User: The target is an antirepressor protein C-terminal domain-containing protein from Eubacteriales, possibly just one domain of it.

Target sequence: MNYVYRYYDLFIDLHHSTNLRTTAKELDVPERRFVRFLLERRFVYRAPSGCVLPYAKSANDGLFCVRDYYRNGHTGSYTLVTPKGKLHFAGLRDLILVTV

Starting antibody Fv: VH: QVQLQQSDAELVKPGASVKISCKASGYTFTKFSIHWAKQKPEQGLEWIGYINPKRGIIKYNEKFKGKATLTADKSSSTAYMQLNSLTSEDSAVYFCKREGFLHWGQGTTLTVSS VL: DIQMTQSPASLSVSVGETVTITCRASENIDFLLAWYQQKQGKSPQLLVYAGDFLLDGVPSRFSGSGSGTQYSLKINSLQSEDFGSYYCQHSYVLPWTFGGGTRLEIK

The two are predicted to dock like this:
Amino acid sequence: MNYVYRYYDLFIDLHHSTNLRTTAKELDVPERRFVRFLLERRFVYRAPSGCVLPYAKSANDGLFCVRDYYRNGHTGSYTLVTPKGKLHFAGLRDLILVTV
Amino acid sequence: QVQLQQSDAELVKPGASVKISCKASGYTFTKFSIHWAKQKPEQGLEWIGYINPKRGIIKYNEKFKGKATLTADKSSSTAYMQLNSLTSEDSAVYFCKREGFLHWGQGTTLTVSS
Amino acid sequence: DIQMTQSPASLSVSVGETVTITCRASENIDFLLAWYQQKQGKSPQLLVYAGDFLLDGVPSRFSGSGSGTQYSLKINSLQSEDFGSYYCQHSYVLPWTFGGGTRLEIK
């Protein structure tokens, strides 16, 4: 069962954390601009592996969480935006959309 | 560059209606809601409501229900606010703003006098 | 609705002084607070967003701070162009509400 809140006429899932692509869709912003915004404002960084990870402060503020996975002998991590993070970035949507 | 150009100042009589326009340019009109605010001279701002031009969704501050009517015309990238049954309490500067913080119209001064 | 209590309502100060303006939200707004400057006859102009992020082009003498329900705008070493009105606004949930404003005047 999925509960979806309307926020600024957006459908935001406030019961689940979602990856950056899905979060960008919920915020109705281009993923490229969203990721660039997060990098430029120092919410996240790009690790040597190429994955995007939150700084410890951003994770400790509850905006993100990181999930590890193990598949076919490979380990990795991916970043989720928490419901709190979604509300935070929904309020910054105007600034995200002007990021090139 | 994003611009919100509002219609000119209005001087109207009590009991009349007025329709203030807010023409948007420099961005895709349907990507953002347009908000409206009222500011009486030397006083704070009050949020009136917004219109989402893509979906046609309209929300009003309860204080302004029945006073304000919001519409949008996608083909001209223009939002409108109609104010009805005007009284001297409606004399103010009215702003449109794009959803977010950055882009405000220049304001439209409404003077309601006998 | 979230109420924003802004103080002081007005302030007379001299050029070169340091000023702090505060906003208190009636409930947590999670850093979703902006500060605007408004010159007479003009629309509000953004100074600070997300509590403490300074908009590019705004002088560094402006700074935002705070968390939860308590937020402040600090102006160090006031300049003559800083006089005018200041407003906070939250963007946490609808309806968005503004503080009552602070009029900053030359002493």

Reply: All structures here are predicted, and every statement about binding is inferred from them, not measured.

User: Numbering runs sequentially along each chain, with H: for heavy, L: for light and no prefix for the target. What does H:F101L do? This CDR-H3 phenylalanine rests on G91 and L92, and its backbone hydrogen-bonds to D94.

Reply: The replacement is predicted to stabilize the complex, and the mutant becomes the working design. Leucine keeps the backbone bond and packs on L95 instead, which suggests it fits this hydrophobic stretch of helix well.

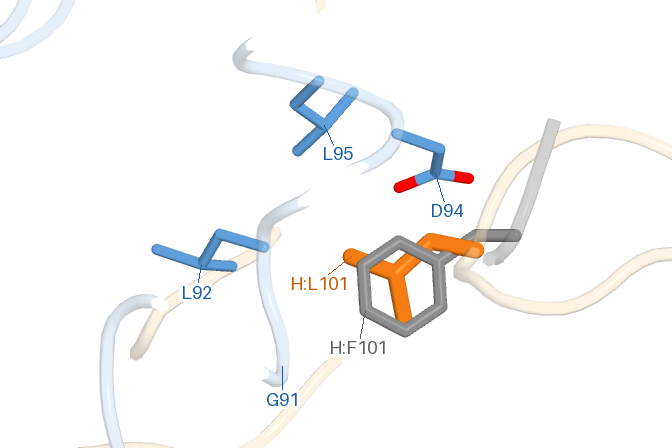
H:F101L beside G91, L92, D94 and L95, with the old side chain gray, the new one orange and target residues blue. Here and below, any dashes link polar atoms that lie close in one sampled model; some don't hold up in repeat predictions, and the text doesn't count them.

User: What about L:L54N, at a CDR-L2 position with no steady target contact?

Reply: Computed binding stays about level, so the leucine remains. Asparagine finds no lasting partner either, although elsewhere the H:K31 backbone bonds to R93.

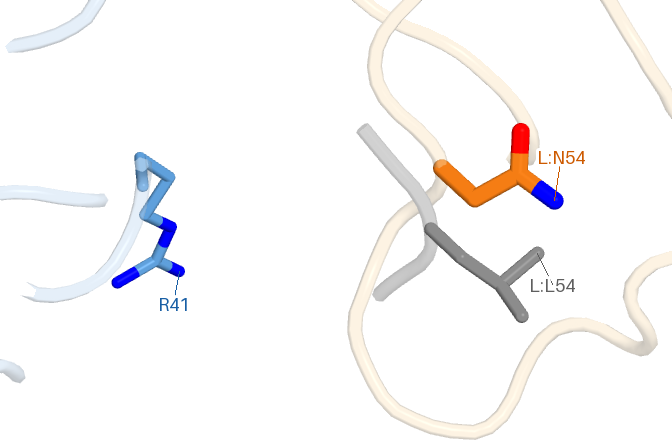
L:L54N, shown with R41.

User: H:L101D replaces the leucine that touches L95 and bonds to D94 through its backbone. What happens?

Reply: Computed binding goes down sharply, and no reliable pose emerges. Aspartate probably suffers from placing a negative charge against a hydrophobic patch, close to the acidic D94.

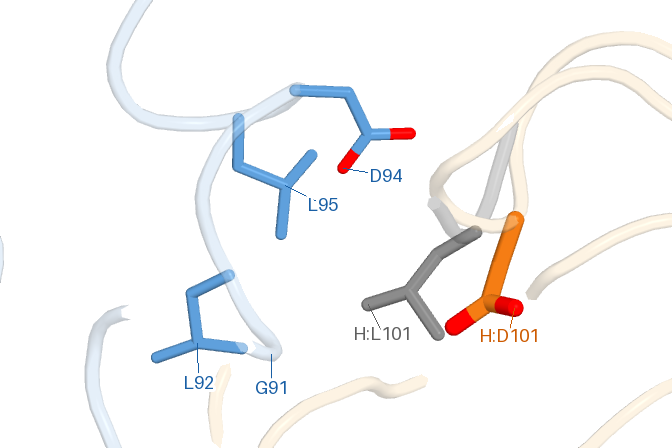
H:L101D laid onto the earlier pose, with G91, L92, D94 and L95.

User: In CDR-H1, H:F32 leans on L97. How does H:F32P fare?

Reply: It is predicted to destabilize the complex severely, leaving the binder's placement uncertain. Proline removes the aromatic ring and constrains the loop backbone, and either could be responsible.

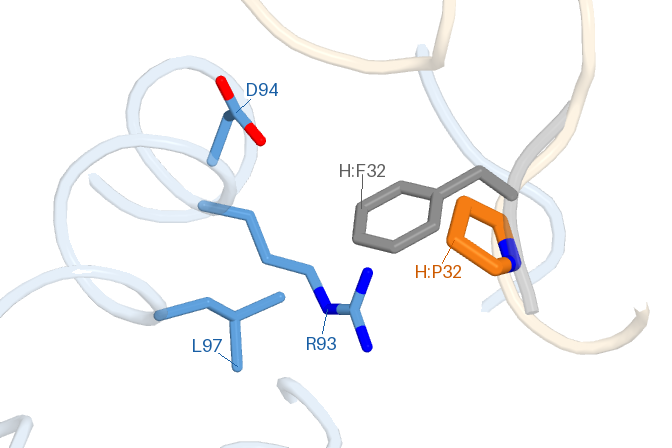
H:F32P near R93, D94 and L97.

User: And H:F32I, at the same contact with L97?

Reply: Computed binding goes down, less steeply, again without a dependable pose. Hydrophobicity alone seems insufficient here, so the ring's reach or flat shape may matter.

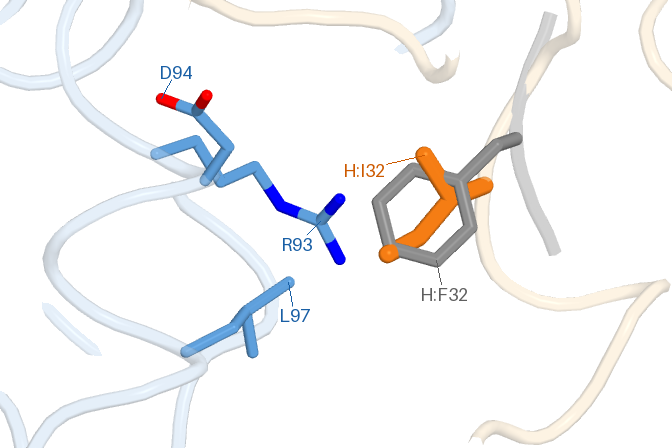
H:F32I near R93, D94 and L97.

User: H:I57 in CDR-H2 lies against D9. What comes of H:I57R?

Reply: Predicted stability hardly moves, and isoleucine stays. Arginine still packs on D9 and adds a salt bridge to it, while L:F31 gains contact with A59 and L:A50 loses L92. The cost of stripping water from the charges may cancel the bridge's benefit.

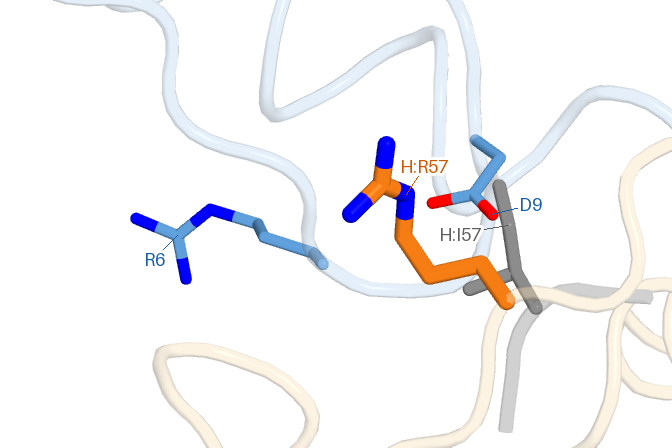
H:I57R with R6 and D9.

User: Next is H:L101Y, again replacing the leucine against L95.

Reply: The mutant is predicted to bind about as well as the working design, which keeps leucine. Tyrosine packs on L92 and retains the backbone bond to D94. H:K31 gains a salt bridge to D28, while L:D30 loses packing on K84. There seems to be room for a ring, so size alone doesn't explain why leucine outdoes phenylalanine.

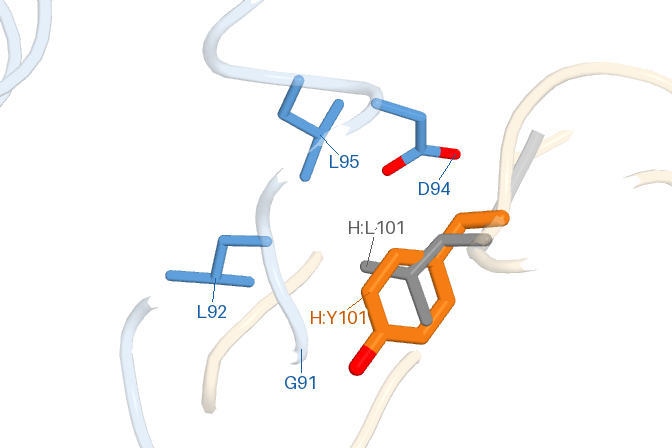
H:L101Y with G91, L92, D94 and L95.

User: H:R98 in CDR-H3 forms a salt bridge with D94 in the starting design, but now only grazes it. What does H:R98G do?

Reply: A large destabilization is predicted, with no trustworthy pose. So faint a contact doesn't explain that. Arginine may support the loop's shape or offset nearby negative charge, and glycine can do neither.

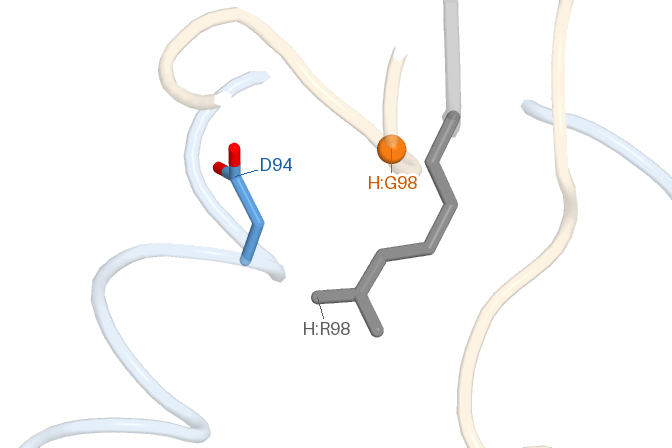
H:R98G with D94.

User: L:D52 in CDR-L2 makes a salt bridge with K57. How about L:D52L?

Reply: Computed binding is essentially unchanged, and the replacement is not kept. Leucine gives up the bridge and merely brushes A59, suggesting that this charge pair contributes little.

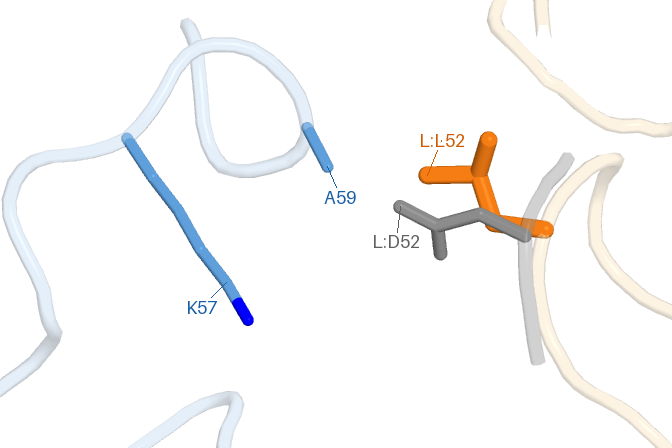
L:D52L with K57 and A59.

User: One mutant combines H:F32G and L:D56E. The phenylalanine sits on L97, and the CDR-L2 aspartate makes only glancing contact with R41.

Reply: Together they send computed binding far down, and the pose becomes uncertain. Losing the ring is a plausible cause, given the other replacements of H:F32, but the two effects cannot be separated.

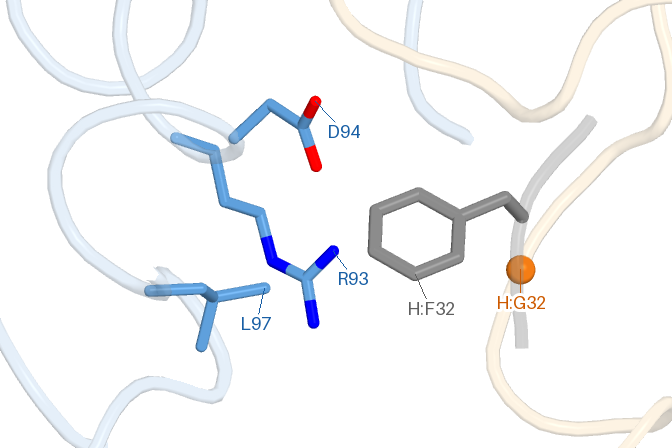
H:F32G with R93, D94 and L97.

User: The framework residue L:Y49 hydrogen-bonds to R41 and packs on L95. What does L:Y49W give?

Reply: It is predicted to leave stability about the same, so tyrosine stays. The pose shifts, with tryptophan bonding to the H88 backbone and lying on G91 and L92. H:L101 gains packing on that same pair, but H:Y50 loses its bond to D9 and L:L32 its contact with H88. The gains and losses appear to balance.

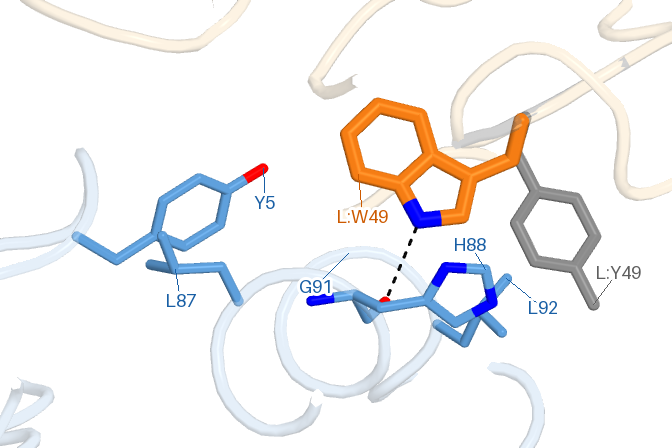
L:Y49W with L87, H88, G91 and L92, the old binder laid onto the new pose.

User: What about H:L101Q, in place of the leucine packed on L95?

Reply: Here computed binding goes down. Glutamine keeps the backbone bond to D94 and adds a hydrogen bond to the G91 backbone, but the L95 packing is gone. Hydrophobic contact seems to be worth more here than a polar bond.

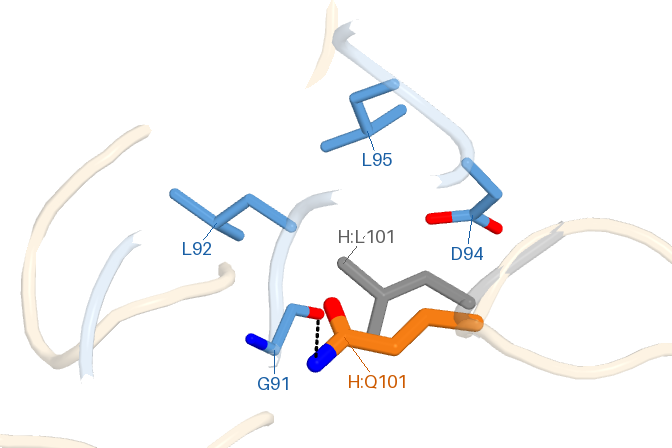
H:L101Q with G91, L92, D94 and L95.

User: L:Y49F removes the hydroxyl from the tyrosine that bonds to R41 and touches L95. What follows?

Reply: This is predicted to destabilize the complex. Phenylalanine packs on F37, R41, L92 and L95 but makes no hydrogen bond, and L:W96 loses contact with Y8. Since tyrosine and tryptophan both do better, the position may prefer a ring that can hydrogen-bond.

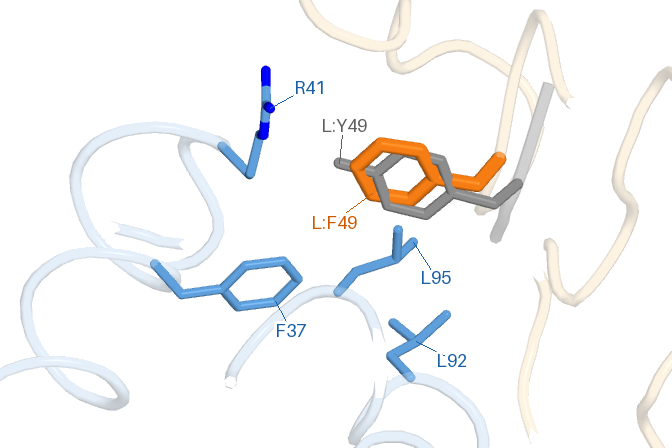
L:Y49F with F37, R41, L92 and L95.

User: Now take L:L32E with L:W96F. The CDR-L1 leucine rests on H88, and the CDR-L3 tryptophan on Y8.

Reply: Computed binding goes up, and both replacements enter the working design. In a shifted pose, glutamate hydrogen-bonds to H88 and phenylalanine packs on Y7. H:K31 gains a salt bridge to D28, H:F32 reaches R93 and H:Y50 meets Y7, while L:D30 loses packing on K84 and L:A50 on L92. A polar partner for the histidine and a smaller ring may both help, but neither can be credited alone.

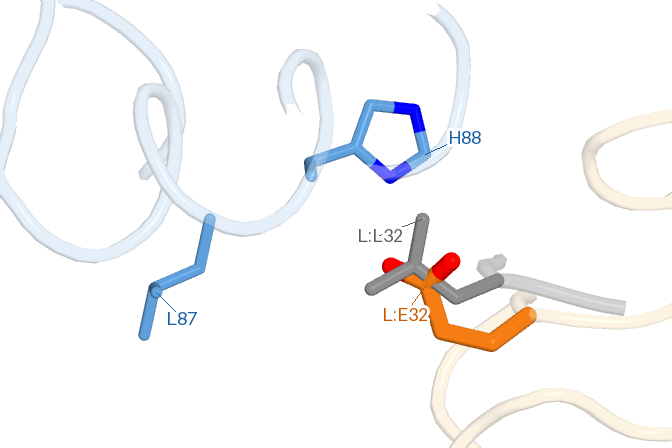
L:L32E with L87 and H88.

User: L:F53 in CDR-L2 lies against R41 and F43. How does L:F53M do?

Reply: It is predicted to stabilize the complex and is carried forward. Methionine holds on to F43 but not R41, and L:E32 now packs on H88 as well as bonding to it. A flexible side chain may let the light chain settle more comfortably.

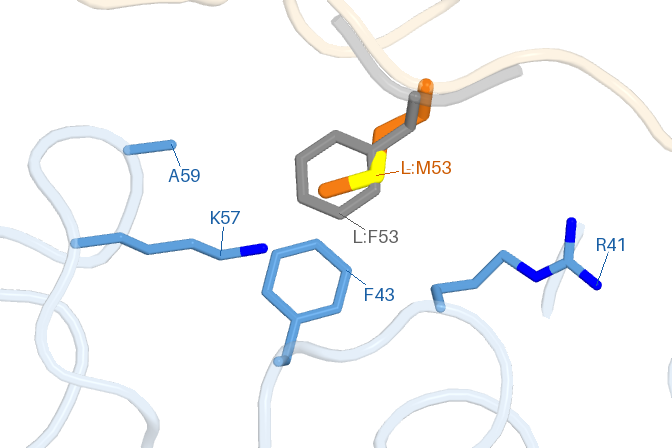
L:F53M with R41, F43, K57 and A59.

User: What of H:R98K with L:E32Y? The arginine just skims D94, while the glutamate bonds to and packs on H88.

Reply: Computed binding drops steeply. Lysine also only skims D94, and tyrosine leaves H88 for a faint contact with L87. L:F31 loses S58 and A59, and L:D56 its salt bridge to R41. The bulky ring may disturb the light chain's fit, though the lysine could contribute too.

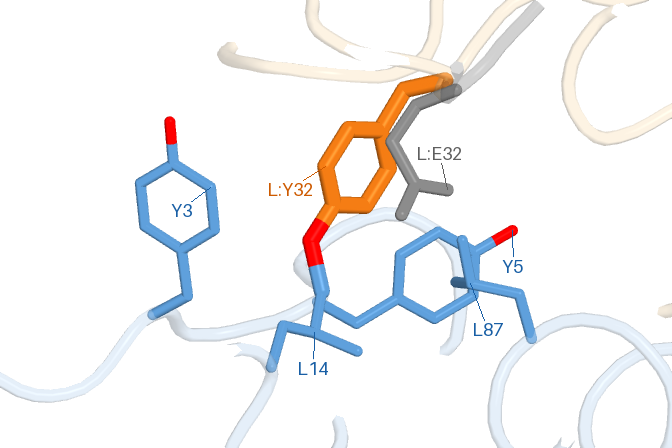
L:E32Y with Y3, Y5, L14 and L87, the old binder laid onto the new pose.

User: H:Y50 in CDR-H2 has no consistent target contact at this point. What does H:Y50F change?

Reply: Predicted stability holds roughly steady, and tyrosine is retained. Phenylalanine only brushes Y5. Elsewhere, H:F32 gains packing on D94 and H:L101 on L95, while losses include the H:R55 salt bridge to D9. The hydroxyl appears dispensable.

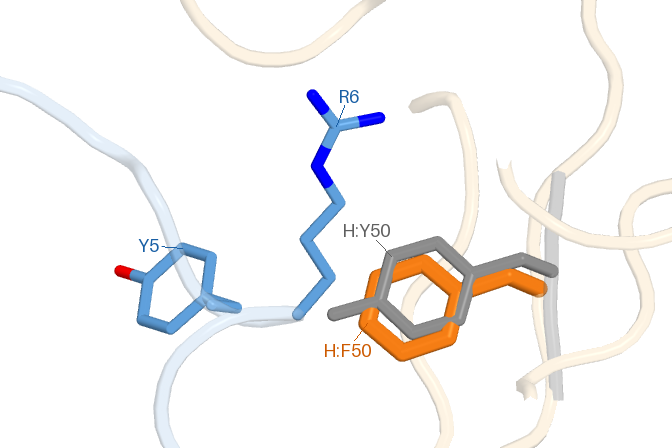
H:Y50F with Y5 and R6.

User: And H:Y50I, replacing that same unengaged tyrosine?

Reply: There is no clear change in computed binding, so the working design stands. Isoleucine makes no steady contact, suggesting that the ring is not needed either. H:K31 gains a backbone bond to R93, while H:E99 loses its salt bridge to R93 and L:F96 its contact with Y7.

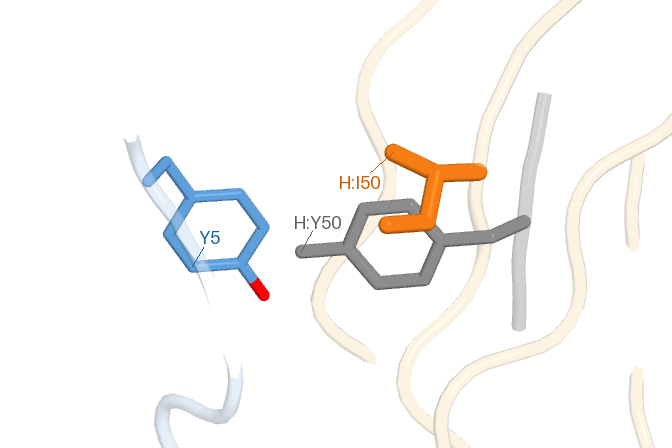
H:Y50I with Y5.

User: Which design comes out best, and what does this target want from a binder?

Reply: The best carries H:F101L, L:L32E, L:W96F and L:F53M. It is predicted to bind far better than the start, with a confidently modelled interface.

Final sequence: VH: QVQLQQSDAELVKPGASVKISCKASGYTFTKFSIHWAKQKPEQGLEWIGYINPKRGIIKYNEKFKGKATLTADKSSSTAYMQLNSLTSEDSAVYFCKREGLLHWGQGTTLTVSS VL: DIQMTQSPASLSVSVGETVTITCRASENIDFELAWYQQKQGKSPQLLVYAGDMLLDGVPSRFSGSGSGTQYSLKINSLQSEDFGSYYCQHSYVLPFTFGGGTRLEIK

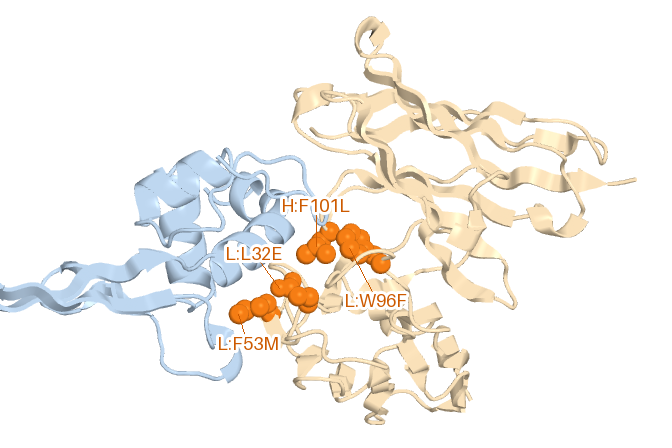
The whole final complex, with the target pale blue, the binder pale orange and side chains that differ from the start as orange spheres.

The predictions favor a hydrophobic grip on the helix around D94. The backbones of H:L101 and H:L102 bond to D94, while H:L102, H:F32 and L:Y49 cover L92, L95, L97 and V98 between them. They favor leucine or tyrosine at H:101, phenylalanine at H:32, tyrosine or tryptophan at L:49, and arginine at H:98 despite its slight contact. Methionine suits L:53 against F43, and glutamate at L:32 and phenylalanine at L:96 are favored as a pair, meeting H88 and Y7.

Complementary charges surround this core: H:K31 with D28, H:R55 with D9, H:E99 with R93, L:D30 with K84 and L:D56 with R41. Their individual worth is untested, and adding a bridge at H:57 or removing one at L:52 makes little predicted difference. H:50 and L:54 also tolerate the replacements tried.

The predictions argue against aspartate or glutamine at H:101, losing the ring at H:32, glycine at H:98, phenylalanine at L:49, and combining lysine at H:98 with tyrosine at L:32.